Side-chain replacements in a minibinder against a GLPGLI family protein

The target was a GLPGLI family protein from Cyclobacteriaceae, possibly a single domain of it, and the binder was a 91-residue minibinder.

Target sequence: MKKHILAIMACLLLSFISQQTEEAAIIYSTKVNMHKRIPEDRQEMKQMVPEFNITKNILLFNENESLYKSLPEEENPFDPSSGGNRIMIRTVSPNETYLDRDESLVTHLREFMGKKYLIKKEQNLIPWKLEQDTKEVQGFLCKSASYIDENQREIRAWYTEDIRVSLGPESYHGLPGLILEVAINDDDMVISADKIEWRTLKKNEIKAPKGGQEVSEEEYMAMIEEQMKSMGMQPQGSGGFRMIIRN

Starting binder: MKFKIEFKISQNILSSEQGQKILQKLVEEFKKELKENNEDEVELNFKVIDKLSSPSYTDEEIKFTKLEEVAEFVKDYPQFERVYEVLKEVK

This is the structural model for those sequences.
């Protein structure tokens, strides 16, 4: 008589266990090796730049949406005593990338010539090659995947199946787990999770960005092209520009 | 002489107000340099990298093969990673 009741109770217990929160806030640090960009015959420039430039971003997600945005820098990360010449931290206009996970629709908030734009596009497919390497990141066992991007950079992601969301820093996504680290051309640039906060997000913590003119990606690129043309640049078929200056 | 210089620049830098100012000043400095040294021309080539799906602005490539002519320019904009590659003169 009670075997169906025991099976129902077991299913309810499994459902209760699988009711783990699907919300988190993850702080990523992007670490750029500045010294690797200095030519071998100009190594004296190492005293003018720090070895690393570090910026921070936060990924917020729940079951329906995600938001990736920069964290403001409130202080100079360069130690004043570390060299004779200083290079000030660059400030870039805050960028936001919002994802509607149900529709796979991305909204980028960008600023162009002092005006804000909302660029909406469908989420692109990343041609990951899954690999066998493993390592730990933030106490999670991660697997690696890689691909060569449109700029011929080798992108390597480390993702954990212990956090079953197909998300990551910047626009990296599409792996069967959360991406906790991305390495670009080995250690030229490394994005790593610094902190993972498992918590219920506040009601307005994730907001689709607003306050910008809606444009397509093609329209946004056309605006940049028009600005470059106004400076005397000639568009190239591959999305670049050329200018010839004659005496 | 004639020069070719290649720059790799992110879309985020191109769209920034500071990036636009740096590009304008770069063009002005090359015009001045050509005239002061009685050189014939310079061709500037910009390859746009790191469109909307890319990492932050710090993914800029910098190559310093002719540092003195460009280094003075970039000192005025320390908030910018320098993105350029100087190619030797074209025939």
């Amino acid at each position: 008589m009670k075997k169906h009741i025991l099976a129902i109770m077991a299913c309810l217990l499994l459902s209760f266990i699988s009711q783990q929160t699907e919300e988190a806030a993850i702080i990523y640090s992007t670490k750029v090796n500045m010294h690797k960009r200095i030519p071998e015959d100009r190594q004296e420039m190492k005293q003018m730049v720090p070895e690393f430039n570090i910026t921070k971003n936060i990924l917020l997600f729940n079951e329906n949406e995600s938001l990736y945005k920069s964290l403001p820098e409130e202080e100079n990360p360069f130690d004043p005593s570390s060299g004779g010449n200083r290079i000030m931290i660059r400030t870039v206009s805050p960028n936001e990338t919002y994802l509607d996970r149900d529709e796979s629709l991305v909204t980028h908030l960008r600023e162009f010539m002092g005006k804000k734009y909302l660029i909406k596009k469908e989420q692109n497919l990343i041609p990951w090659k899954l690999e066998q390497d493993t390592k730990e990141v933030q106490g999670f066992l991660c697997k690696s995947a890689s691909y060569i991007d449109e700029n011929q950079r080798e992108i390597r992601a480390w993702y954990t199946e212990d956090i079953r969301v197909s998300l990551g820093p910047e626009s990296y996504h599409g792996l069967p787990g959360l991406i906790l680290e991305v390495a670009i051309n080995d250690d030229d640039m490394v994005i790593s999770a610094d902190k993972i906060e498992w918590r219920t997000l506040k009601k307005n913590e994730i907001k689709a960005p607003k306050g910008g003119q809606e444009v397509s990606e093609e329209e946004y690129m056309a605006m940049i092209e028009e600005q470059m043309k106004s400076m005397g640049m000639q568009p190239q078929g591959s999305g670049g520009f050329r200018m010839i200056i004659r005496n | 002489m004639k020069f070719k210089i290649e720059f790799k620049i992110s879309q985020n830098i191109l769209s920034s107000e500071q990036g636009q100012k740096i590009l304008q000043k770069l063009v002005e400095e090359f015009k001045k340099e050509l005239k002061e040294n009685n050189e014939d021309e310079v061709e500037l080539n910009f390859k746009v990298i790191d469109k909307l799906s890319s990492p932050s602005y710090t993914d800029e490539e910098i190559k310093f093969t002719k540092l003195e002519e460009v280094a003075e320019f970039v000192k005025d904009y320390p908030q910018f990673e320098r993105v350029y590659e100087v190619l030797k003169e074209v025939k």

The site had three main parts. The target's C-terminal strand, from Phe241 onward, paired with the binder's second strand. A target helix bearing Tyr220, Met221, Ile224, Met228 and Met231 offered a hydrophobic face to the binder's first two helices. A surface including target His108, Arg110, Glu170 and Met189 received the loop after the binder's second strand and the start of its third helix. All structures and outcomes described here were predicted by computer, and none was measured.

Each mutant was made from the best design up to that point, called the template, and compared with it.

1. Asn45→Phe/Phe80→Gln was predicted to bind worse than the starting design. Binder Asn45, on the second strand, had rested against target Arg242, while Phe80, in a loop, had no lasting contact with the target. The mutant could not be placed reliably, so its contacts were unknown. A bulky ring may have suited the strand poorly, or the binder's own fold may have needed Phe80.

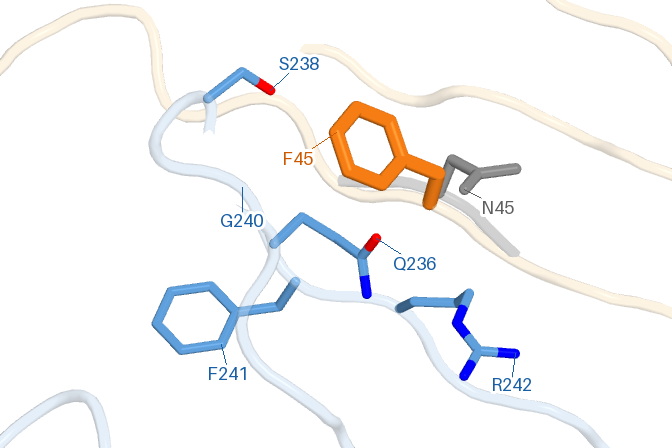
Binder Asn45→Phe near target Phe241 and Arg242, with the old side chain in gray, the new one in orange and target residues in blue. Only one of the repeated predictions is pictured each time, with dashes for its possible hydrogen bonds; the text follows the consensus of the predictions, so the two can differ.

2. Leu23→Phe/Leu52→Lys came out behind in the prediction. Binder Leu23, in the second helix, had touched target Met228 and Met231. Leu52, in the loop, had nestled among target His108, Arg110, Ile119, Glu217 and Tyr220, its backbone hydrogen-bonded to Arg110. No dependable arrangement emerged for the mutant. Lysine would bring a positive charge close to that arginine, and phenylalanine might crowd the methionines, but the two effects could not be separated.

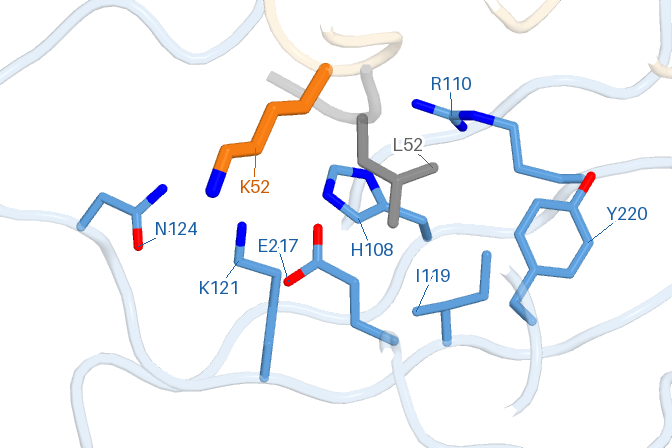
Binder Leu52→Lys among target His108, Arg110, Ile119, Glu217 and Tyr220.

3. Glu39→Asp/Val48→Ile left predicted affinity about the same. Binder residue 39, in a loop, kept its hydrogen bond to target Asn247, as might be expected of a bond made through the backbone. On the second strand, Ile48 retained the valine's contact with target Phe241 and also reached Gly239. The binder shifted, however, and its Leu23 lost touch with target Met231. Gain and loss may have cancelled, and neither replacement was kept.

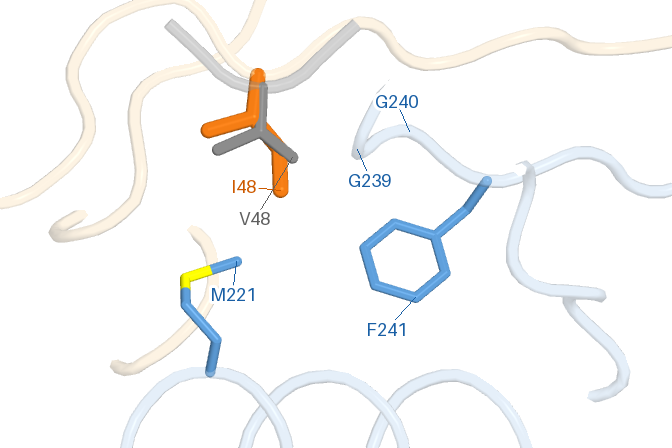
Binder Val48→Ile beside target Gly239, Gly240 and Phe241.

4. Ser54→Arg/Thr58→Gln underperformed in silico. Both binder loop residues had only grazed the target, Ser54 at Glu170 and Thr58 at Arg90 and Met189, and the mutant's position was uncertain. Such faint contacts did not explain the result, although the loop may have lacked room for longer side chains.

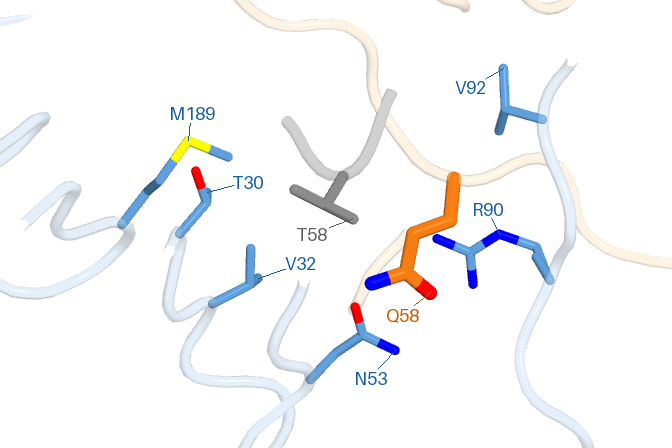
Binder Thr58→Gln, overlaid on the earlier design's pose, near target Arg90, Val92 and Met189.

5. Asp59→Gln/Glu69→Asp was predicted to bind better and became the template. Both positions lay in the binder's third helix. Asp59 had leaned on target Met189, whereas Gln59 made no steady contact, and residue 69 made none in either form. The binder settled into a different position, with its Tyr57 now against Met189. An aromatic ring is generally a better partner for methionine than a carboxylate, so the benefit may have been indirect. Neither replacement could be credited alone.

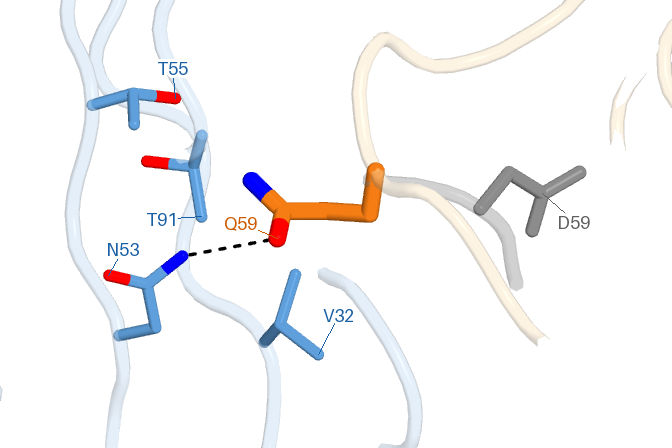
Binder Asp59→Gln, with the old binder overlaid on the new pose, near target Val32, Asn53, Thr55 and Thr91.

6. With Tyr57→Asp/Arg82→Ile, predicted affinity was far lower. Binder Tyr57 was the loop residue that had just come to lie on target Met189, while Arg82, in the fourth helix, had no regular partner on the target. The prediction gave no trustworthy complex. Exchanging the ring for a short, charged group plausibly removed useful hydrophobic packing, though the loss of Arg82 could also have affected the binder's fold.

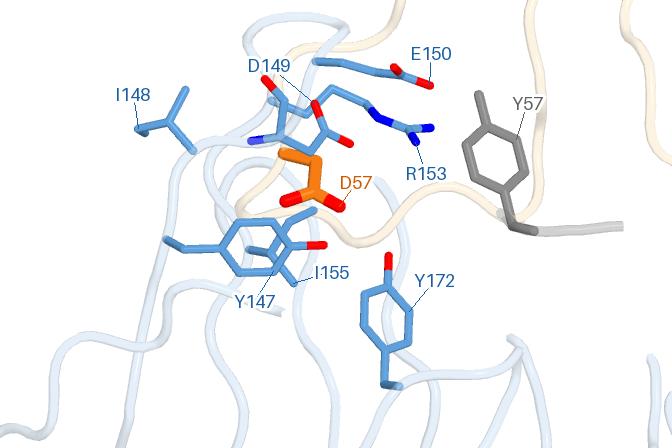
Binder Tyr57→Asp, overlaid on the earlier design's pose, with target Tyr147, Arg153, Ile155 and Tyr172.

7. Glu41→Trp/Val42→Phe was predicted to destabilize the complex severely. On the binder's second strand, Glu41 had lain against target Ile244 and Arg246 and formed a salt bridge with the arginine. Val42 had met target Ile245 through both side-chain packing and backbone hydrogen bonding. The mutant found no well-defined placement. Tryptophan could not supply the salt bridge, and two adjacent large rings may have disturbed the pairing of the strands.

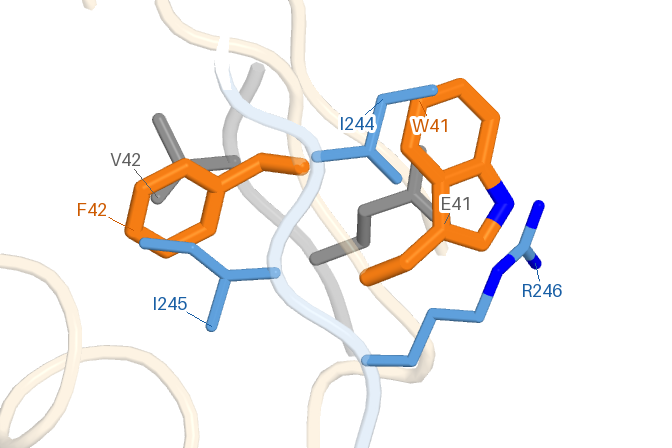
Binder Glu41→Trp/Val42→Phe opposite target Ile244, Ile245 and Arg246.

8. Gln24→Ser/Leu44→Tyr fell far behind the template in the prediction. Binder Gln24, in the second helix, had touched target Met231, and the backbone of Leu44 had paired with that of target Met243. How the mutant would sit remained unresolved. Serine may have been too short to reach Met231, and tyrosine, although capable of the same backbone bond, may have been too large or polar for the leucine's place.

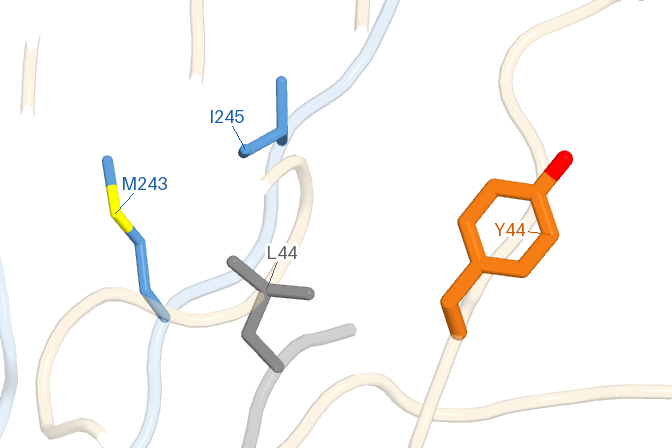
Binder Leu44→Tyr, overlaid on the earlier design's pose, beside target Met243 and Ile245.

9. Gln11→Glu/Glu68→Ile outperformed the template in silico, and both replacements were carried forward. In the binder's first helix, Glu11 kept the glutamine's contact with target Ile224 but not the one with Met221. In the third helix, where Glu68 had made no stable contact, Ile68 fitted against target Arg37, Ile38, Pro39 and Met45. Binder Tyr57 also reached target Val32, and binder Glu61 gained packing with target Met34 and a hydrogen bond to Asn53. A hydrophobic side chain meeting a largely nonpolar patch seemed the likelier source of the gain, but it was not tested separately.

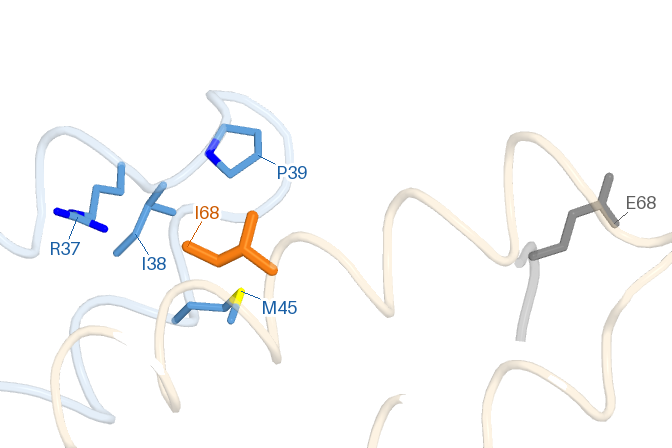
Binder Glu68→Ile, with the old binder overlaid on the new pose, near target Arg37, Ile38, Pro39 and Met45.

10. Leu34→Met/Glu61→Pro was predicted to bind much worse. In the binder's second helix, the methionine preserved the leucine's packing with target Ile245 and its backbone bond to Asn247, and added a contact with Arg246. Binder Glu61 had touched target Val32, Met34 and Asn53, hydrogen-bonding to the last, and proline kept none of these interactions. The binder moved, its Pro55 leaving target Ile184 and its Phe64 leaving target Met34 and Ile38. Proline, which lacks a backbone amide hydrogen, was the likelier cause and may also have distorted the third helix.

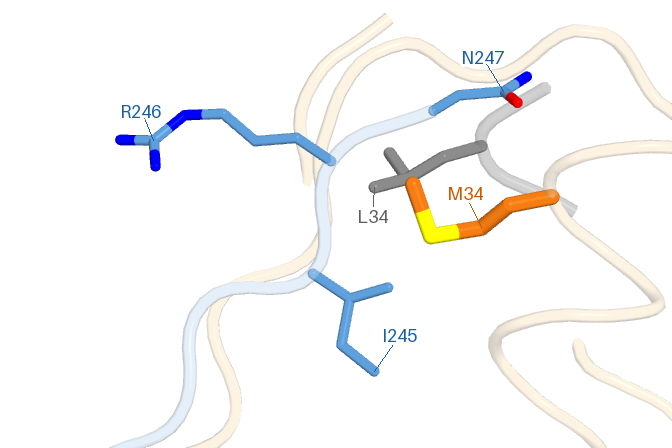
Binder Leu34→Met, with the old binder overlaid on the new pose, beside target Ile245, Arg246 and Asn247.

11. Glu17→Asp lowered predicted affinity. This residue of the binder's second helix touched target Met113 both before and after, and the differences lay elsewhere. Binder Gln20 lost target Met113, binder Tyr57 lost target Val32, and the backbone bond from binder Leu52 to target Arg110 disappeared. Binder Glu11, Phe64 and Val90 gained contacts with target Met221, Arg37 and Ile89, respectively, which apparently did not compensate. The contacts did not reveal why removing one methylene group had such scattered effects.

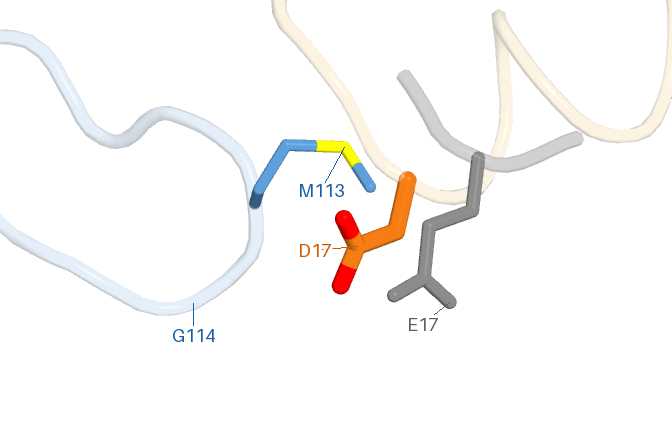
Binder Glu17→Asp next to target Met113 and Gly114.

12. Phe30→Arg/Val42→Ile underperformed in silico by a wide margin. Binder Phe30, in the second helix, had only brushed target Ile245, the residue with which Val42 paired and packed. No reliable complex was obtained. Arginine may have put a charge into the binder's own hydrophobic packing. Even the modest enlargement at position 42 could not be cleared, since the mutant with phenylalanine there had also fared poorly.

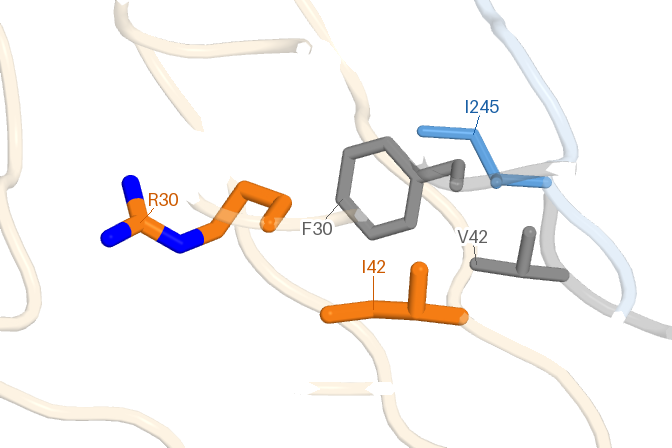
Binder Phe30→Arg/Val42→Ile around target Ile245.

13. For Leu14→Lys/Glu43→Arg, predicted affinity was much lower. Binder Leu14, in the first helix, had sat on target Ile224 and Met228, and Glu43, on the second strand, had lain along target Arg242 and Ile244. The mutant's binding mode could not be established. Either replacement could have been harmful, one setting a charge against a hydrophobic face and the other bringing two arginines together.

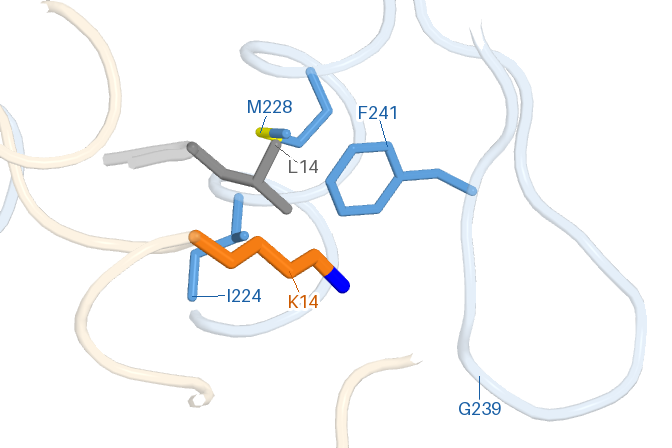
Binder Leu14→Lys near target Ile224, Met228 and Phe241.

14. Gln20→Ser/Leu44→Tyr was predicted to destabilize the complex greatly. Binder Gln20, in the second helix, had touched target Met113 and Gln227 and hydrogen-bonded to the latter. Leu44 had paired with target Met243 and lain against Ile245. The mutant could not be positioned with confidence. A second large loss with Tyr44 strengthened the suspicion that tyrosine did not fit there, although both mutants had also shortened a contacting glutamine to serine.

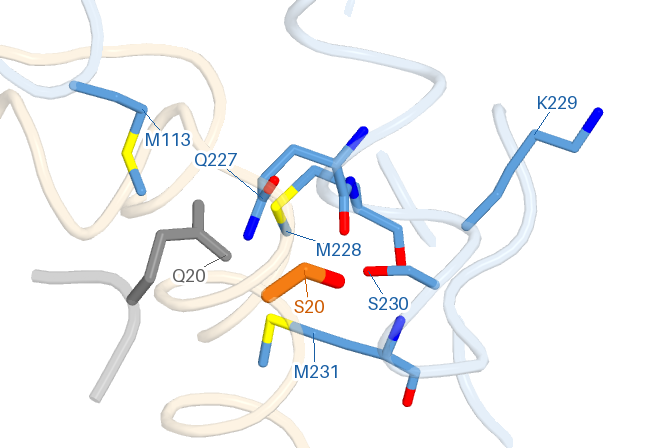
Binder Gln20→Ser, overlaid on the earlier design's pose, near target Met113, Gln227 and Met231.

15. Pro55→Ile came out far ahead in the prediction and was kept. In the binder's loop, proline had touched target Glu170, Tyr172, Ile184 and Met189. Isoleucine retained Met189 and exchanged the others for Thr30 and Val32. Binder Lys47 gained target Asn151, binder Leu34 traded its backbone bond to target Asn247 for packing with Arg246 and Asn247, and binder Leu52 stopped packing against target Arg110 and Ile119. The branched hydrophobic side chain probably suited the target's strand surface, and release from the proline ring may have let the loop adjust.

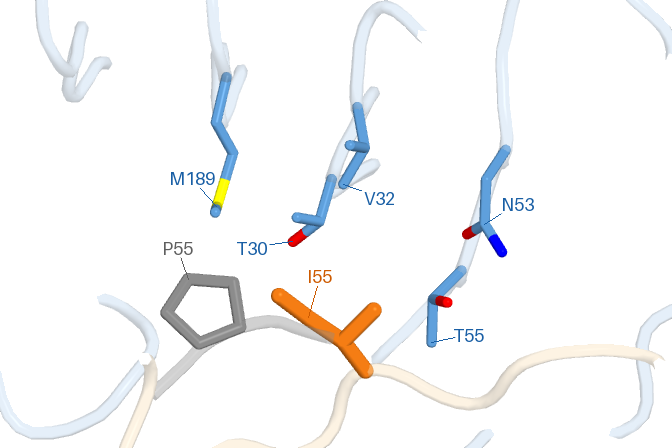
Binder Pro55→Ile, with the old binder overlaid on the new pose, near target Thr30, Val32 and Met189.

The best design overall carried Gln11→Glu/Pro55→Ile/Asp59→Gln/Glu68→Ile/Glu69→Asp. It was predicted to bind far better than the starting design, and its interface was modelled with confidence.

Final binder: MKFKIEFKISENILSSEQGQKILQKLVEEFKKELKENNEDEVELNFKVIDKLSSISYTQEEIKFTKLIDVAEFVKDYPQFERVYEVLKEVK

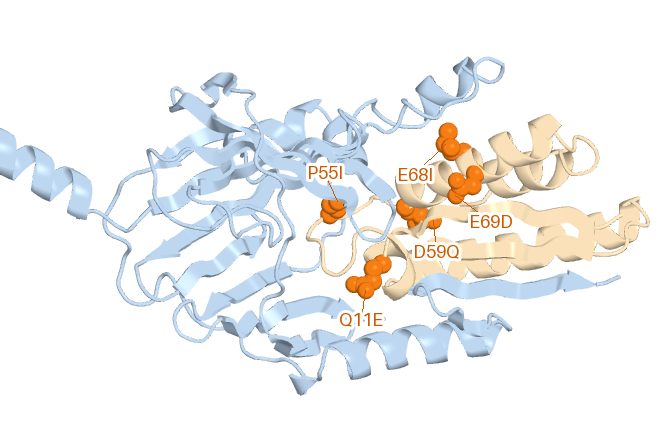
The whole final complex, with the target in pale blue, the binder in pale orange and side chains that differ from the start as orange spheres.

The predictions favored hydrophobic side chains on the target's nonpolar patches. The clearest case was binder Ile55 on target Thr30, Val32 and Met189, the only gain traced to a single replacement. In the binder's third helix, Phe64 and Ile68 covered the patch around target Ile38 and Met45. Acidic binder residues surrounded them in the final model, with Glu61 hydrogen-bonded to target Asn53, Asp69 and Glu72 salt-bridged to target Arg37, and Glu81 to target Arg42.

The favored designs also preserved the pairing of binder Val42, Leu44 and Phe46 with the target's C-terminal strand, with binder Glu41 and Glu43 facing its arginines. They kept aliphatic Leu14 and Leu23 on the target helix, Leu52 by target His108, and the long polar side chains of Glu17 and Gln20 by target Met113. The predictions disfavored shortening Glu17. On the less certain evidence of paired replacements, they also disfavored new aromatic rings at binder positions 41, 42, 44 and 45, charges in place of Leu14, Phe30, Leu52 or Tyr57, and proline at position 61.